# Designing a minibinder against PhaR

A tryptophan flanked by phenylalanines and tyrosines marks a largely helical site on PhaR, a subunit of polyhydroxyalkanoic acid synthase from Bacillaceae. The starting binder lays two helices against it. All structures and binding outcomes here are computer predictions, not measurements.

Target: MTQNFDPFEMWKSFYNQYSTSFDEKMKEQFPSQAMAQLLDVNLLYQKMLNETTERYLEKINVPTRSDMAKISSLIINVDSKVDYLEELLEETKAEQQSIKDKQSQITDLSKQLESLETKLNQILTQLNSLNDEHNKKAATNIEAANVKVVANNKESTKKVAANNKGTAKNKETATNKK

Starting binder: SSREEVRELVEKSIKTLEKLERYRDEYRESGDEEGFRQVSSIVSLFRNPILFFTLQLPLDELN

Backbone model:
Amino acid sequence: MTQNFDPFEMWKSFYNQYSTSFDEKMKEQFPSQAMAQLLDVNLLYQKMLNETTERYLEKINVPTRSDMAKISSLIINVDSKVDYLEELLEETKAEQQSIKDKQSQITDLSKQLESLETKLNQILTQLNSLNDEHNKKAATNIEAANVKVVANNKESTKKVAANNKGTAKNKETATNKK
Amino acid sequence: SSREEVRELVEKSIKTLEKLERYRDEYRESGDEEGFRQVSSIVSLFRNPILFFTLQLPLDELN
């Protein structure tokens, strides 16, 4: 008897028997016996799918114990690298905080320099006022000196902020002879 | 059963599944809970046979 449970013939028989119901939008209640048959057949297909999947995994050379040991060793190595990166990140954060602290100190120093420059300008203005009654040329010099002091304050502030740049004309750069 | 018969049945079954999915959606929109439940059950039971036979087809093409 060829009446083994041929999965193809089982599905073909079921499909052909009920194809009219499928075409008619399932207008009538699907018989309970037919639903039970379909459920049984579906469980058979699920079992055959699981077995096929297991055979396929065997064919594709599923990892051995040795392969799993190699994978575990690689995972340990990756964990070590992650730990190292975490340590490096903590060191970088500490360096960034130290840089921020130094930047705050530089800002404070810059404010002190600006205050000192202001005080020097105040002294210079007082000295020029003492001489003002004295001489017309002194008044002209006071105006020129005040302009110079204000310009120096701005230039000194720029020099502090741009100290790493653009002070080339205070140095003997080749661009100066042009 | 020949490979061509399997392919034909799979194609018919897929078209029927698509049709059943449309009917399921129509029942859901119309509020017909009994129709929705029945068609949904049939839809879920069509997928394993289709998958099983579809997976057989690539193996047969090397013969």

Every change is made to the binder and judged against the current lead, which at first is the starting design.

## 1. What does p.Pro49Ala do?

Predicted affinity increases, and this variant becomes the current lead. Like proline, alanine sits against the target's Trp11 and Tyr45, so the gain may come from relieving strain in the binder's second helix while keeping the side chain small.

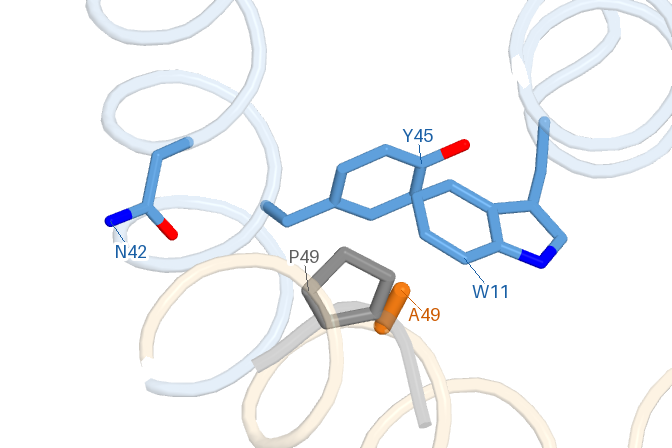
The p.Pro49Ala change near target Trp11 and Tyr45, with the old side chain gray, the new one orange and target residues blue. Throughout, dashed lines are the polar contacts of just the one model drawn; the text counts only contacts that most of the models share.

## 2. How does p.Phe53Arg fare?

Predicted affinity decreases sharply. The phenylalanine, in the second helix, nestles among the target's Pro7, Phe8, Trp11 and Tyr45. With arginine, no reliable binding arrangement emerges, probably because this nonpolar patch accommodates a charge poorly.

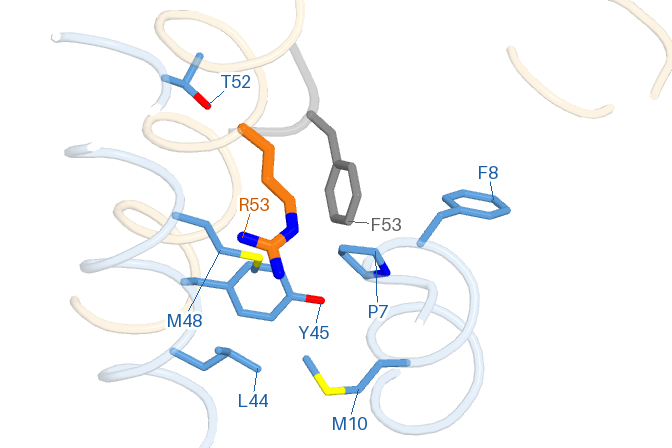
The p.Phe53Arg variant overlaid on the earlier pose, near target Pro7, Phe8 and Tyr45.

## 3. What follows from p.Glu34Tyr?

The change is predicted to be neutral and is not kept. Glutamate rests against Gln29 in a target loop, whereas tyrosine only grazes neighboring Phe30, apparently too lightly for its ring to help.

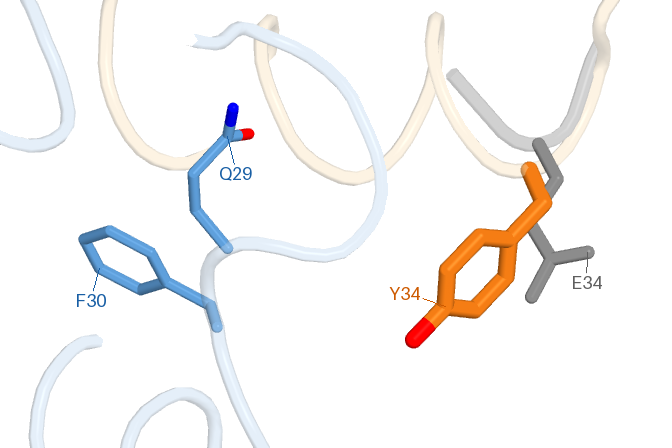
The p.Glu34Tyr change beside target Gln29 and Phe30.

## 4. What happens with p.Ile42Met and p.Asn48Gln?

Together they are predicted to be deleterious. Methionine keeps isoleucine's contacts with target Phe22, Met26, Phe30 and Leu38, and adds Phe14. Glutamine preserves the hydrogen bond to target Asn42 and adds one to the backbone of Gln46. However, the binder's Ser44 loses its own bond to Asn42. Longer side chains may disturb the fit, but neither change can be singled out.

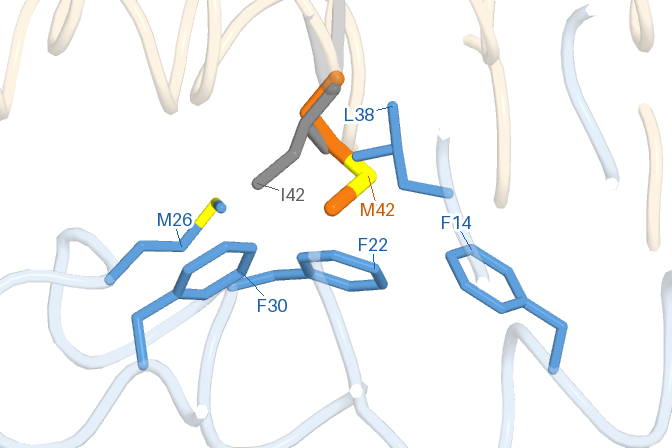
The p.Ile42Met change among target Phe14, Phe22, Met26, Phe30 and Leu38, with the old binder overlaid on the new pose.

## 5. What is the effect of p.Leu45Asn?

It is predicted to be strongly deleterious, leaving the placement of the binder uncertain. This second-helix leucine fits among the target's Trp11, Phe14, Leu38, Val41 and Asn42. Asparagine is similar in size but polar, which likely suits these mostly hydrophobic surroundings badly.

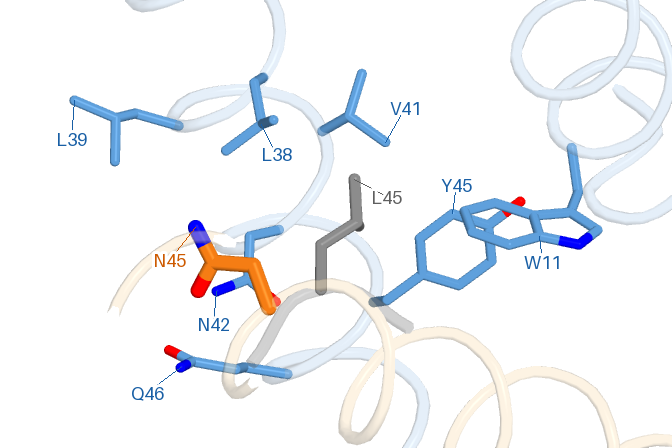
The p.Leu45Asn variant overlaid on the earlier pose, near target Trp11, Leu38, Val41 and Asn42.

## 6. What comes of p.Glu34Gly with p.Leu62Glu?

Predicted affinity is essentially unchanged, and the current lead stays. Glycine gives up the contact with target Gln29, again suggesting that binder position 34 contributes little. Near the binder's C-terminus, neither leucine nor glutamate touches the target consistently in this comparison.

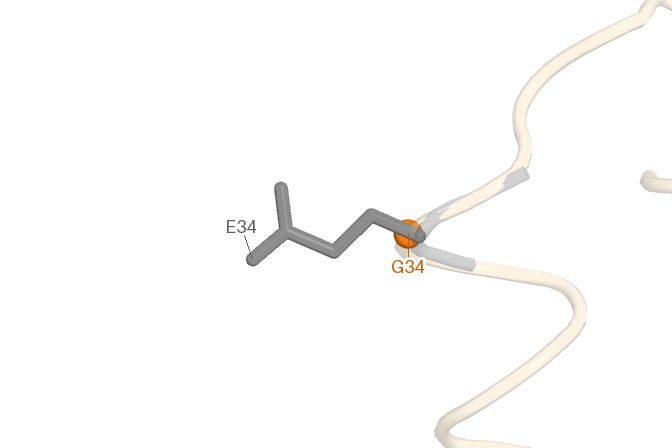
The p.Glu34Gly change, with the old binder overlaid on the new pose and no target residue close enough to draw.

## 7. How does the design respond to p.Leu51Lys?

The swap is predicted to be neutral and is set aside. Both side chains lean on the target's Leu49. Lysine's hydrocarbon stem can probably stand in for leucine while its charged tip stays in water.

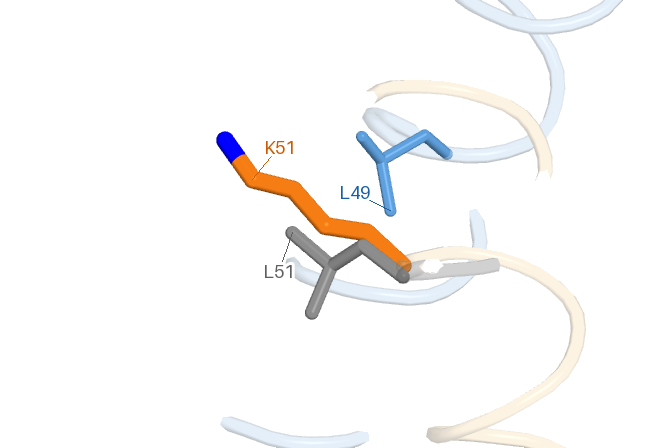
The p.Leu51Lys change next to target Leu49.

## 8. What do p.Leu51Glu and p.Pro58Lys do together?

Predicted affinity increases, and both are carried forward in the current lead. Glutamate maintains the contact with target Leu49, and lysine reaches target Tyr56, where proline had no stable partner. The binder's Asn48 also gains contact with target Tyr45 and Gln46, and its Phe52 with target Thr52. Removing a proline may steady the second helix, although neither change is tested alone.

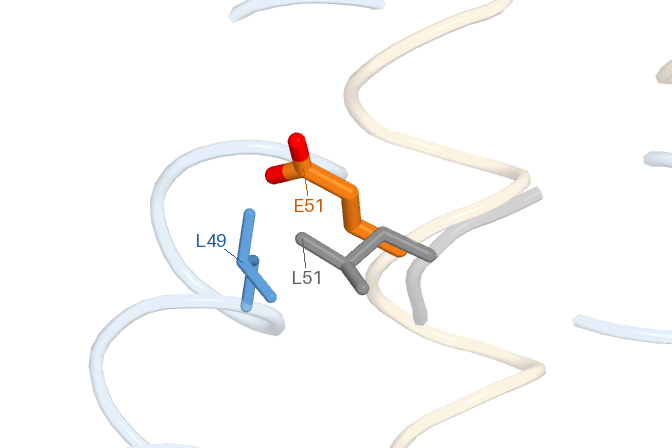
The p.Leu51Glu change next to target Leu49.

## 9. Where does p.Val6Leu leave the design?

Predicted affinity holds level, so valine stays. Either residue meets the target's Phe8 from the start of the first helix, and the extra carbon finds no new partner.

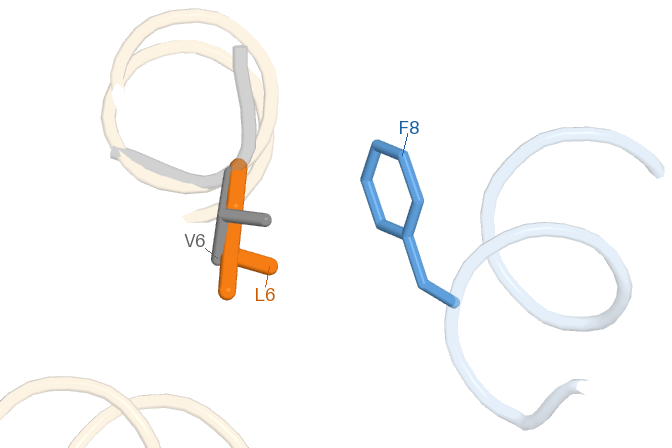
The p.Val6Leu change beside target Phe8.

## 10. How do p.Leu9Met and p.Thr54Ile fare?

The pair is predicted to be neutral, and neither is adopted. In the first helix, methionine covers the same target residues as leucine: Phe8, Trp11, Lys12 and Tyr15. Binder position 54 makes no lasting target contact with either side chain.

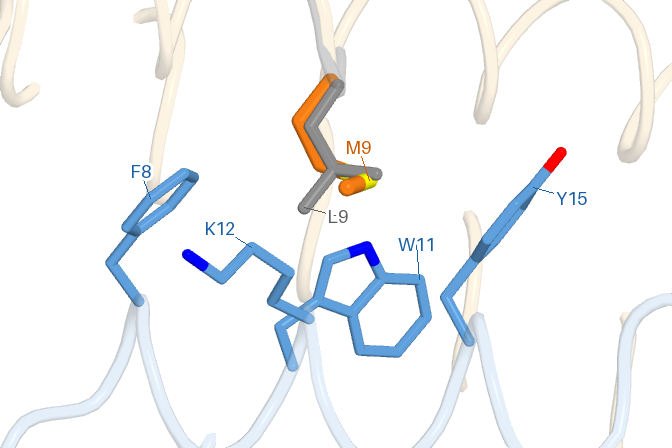
The p.Leu9Met change among target Phe8, Trp11, Lys12 and Tyr15.

## 11. What results from p.Glu26Asp with p.Ala49Leu?

Predicted affinity decreases. Aspartate retains the salt bridge to target Lys25, and the new leucine still touches target Trp11 and Tyr45. Yet the binder's Leu45 and Asn48 both lose contact with that tyrosine. Extra bulk at position 49 may push the helix away, though the shorter acidic side chain could also contribute.

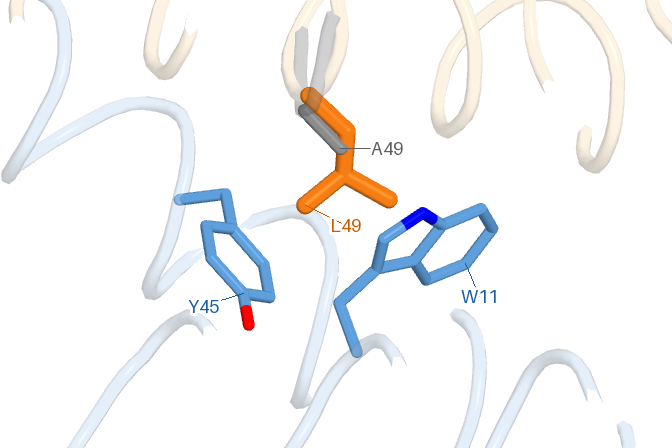
The p.Ala49Leu change against target Trp11 and Tyr45.

## 12. What does p.Leu55Gln bring?

This change is predicted to be deleterious. Leucine, late in the second helix, lies against the target's Thr52, Thr53 and Tyr56, while glutamine merely brushes them and target Leu49. A polar amide probably cannot replace that snug hydrophobic packing.

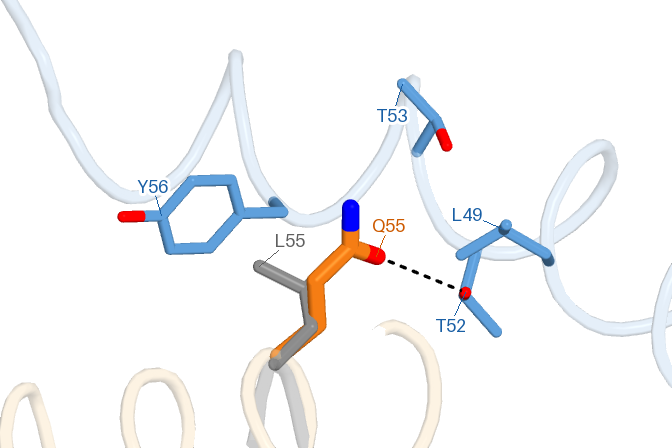
The p.Leu55Gln change near target Leu49, Thr52, Thr53 and Tyr56.

## 13. What about p.Val6Ile with p.Leu9Met?

Predicted affinity stays about the same, and the current lead stands. Isoleucine keeps the contact with target Phe8, and methionine again matches leucine's partners. Both first-helix positions seem to tolerate similar hydrophobic side chains.

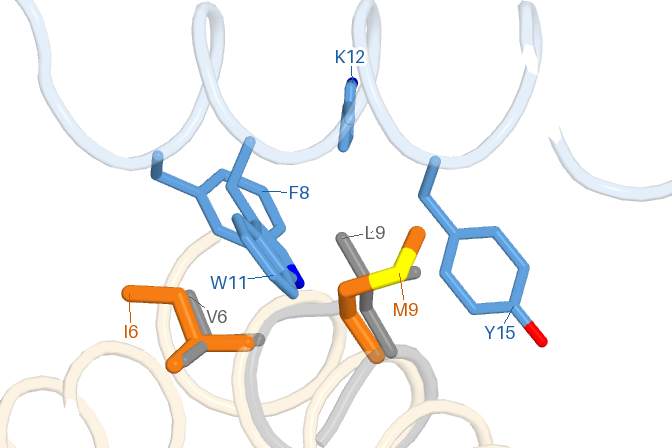
The p.Val6Ile and p.Leu9Met changes near target Phe8, Trp11, Lys12 and Tyr15.

## 14. What is the outcome of p.Leu55Ile?

It is predicted to be neutral, and leucine remains. Isoleucine preserves the packing against target Thr52, Thr53 and Tyr56. Set beside the glutamine result, this suggests that nonpolar character matters more here than exact branching.

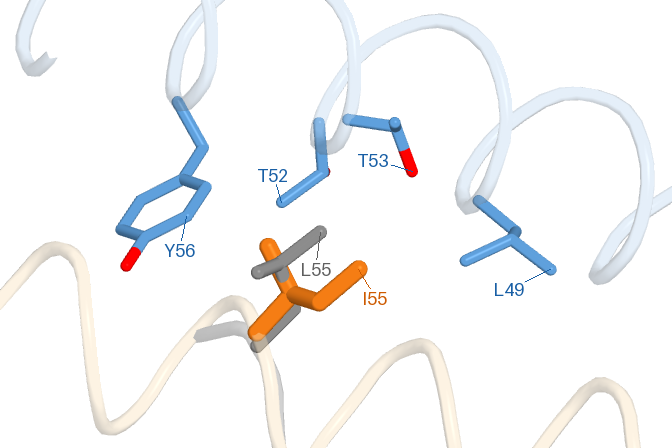
The p.Leu55Ile change near target Thr52, Thr53 and Tyr56.

## 15. What happens when p.Leu45Arg joins p.Phe53His?

Predicted affinity decreases steeply. Arginine keeps target Leu38 and Asn42 but loses Trp11, Phe14, Val41 and Tyr45. Histidine still touches target Phe8 and hydrogen-bonds to Tyr45, but loses Pro7 and Trp11. The blame cannot be divided, though both changes pull hydrophobic cover off the tryptophan, a likely cause.

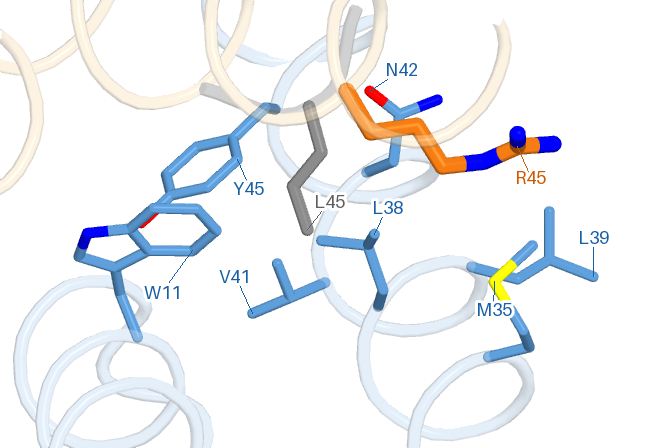
The p.Leu45Arg change near target Trp11, Leu38, Val41, Asn42 and Tyr45.

## 16. How does p.Ser13Thr play out?

The change is predicted to be neutral and is not retained. Threonine keeps this first-helix position's hydrogen bond to target Trp11 and adds packing against it. The binder's Leu45, Asn48 and Ala49 lose contact with target Tyr45, which may offset any benefit.

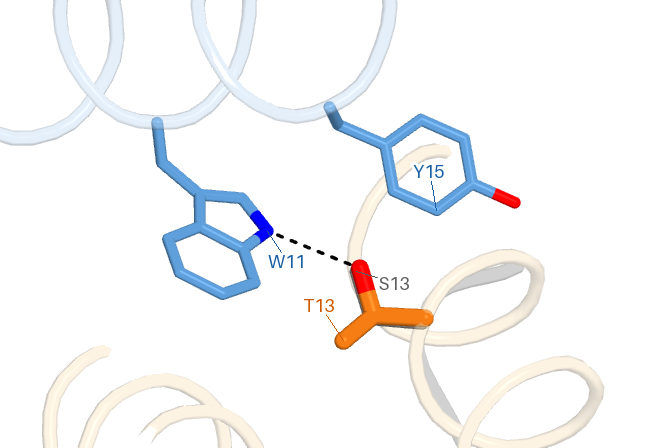
The p.Ser13Thr change beside target Trp11 and Tyr15.

## What does PhaR want from a binder?

The best design is the one from trial 8, combining p.Pro49Ala, p.Leu51Glu and p.Pro58Lys. Its predicted affinity is far above that of the starting design, and its interface is modelled with confidence.

Final binder: SSREEVRELVEKSIKTLEKLERYRDEYRESGDEEGFRQVSSIVSLFRNAIEFFTLQLKLDELN

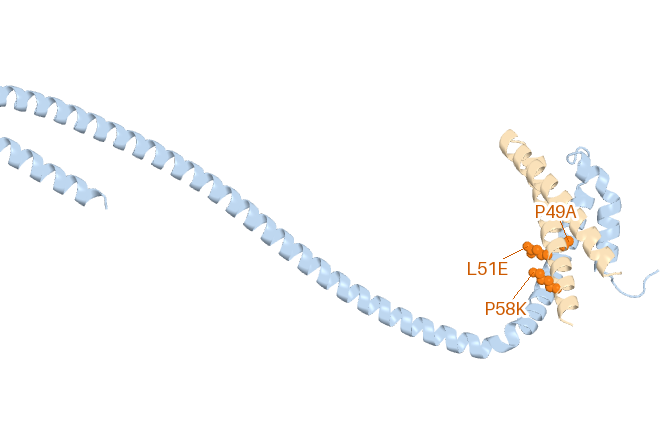
The final complex, with the target pale blue, the binder pale orange and side chains that differ from the start as orange spheres.

The predictions favor hydrophobic cover around the target's Trp11, above all from a leucine at binder position 45 and a phenylalanine at 53. They also favor a small alanine at 49 and leucine or isoleucine at 55, facing target Tyr56. Binder positions 6 and 9 accept similar nonpolar residues, while 34 and 51 are more permissive.

The binder's Phe46 and Phe52 extend the modelled aromatic core, and its Lys19 and Glu26 pair with target Asp23 and Lys25, though none is tested individually.

The predictions argue against polar or charged residues at binder positions 45, 53 and 55, and against proline at 49. Less certainly, since the evidence comes from paired changes, they discourage proline at 58 and longer side chains at 42, 48 and 49.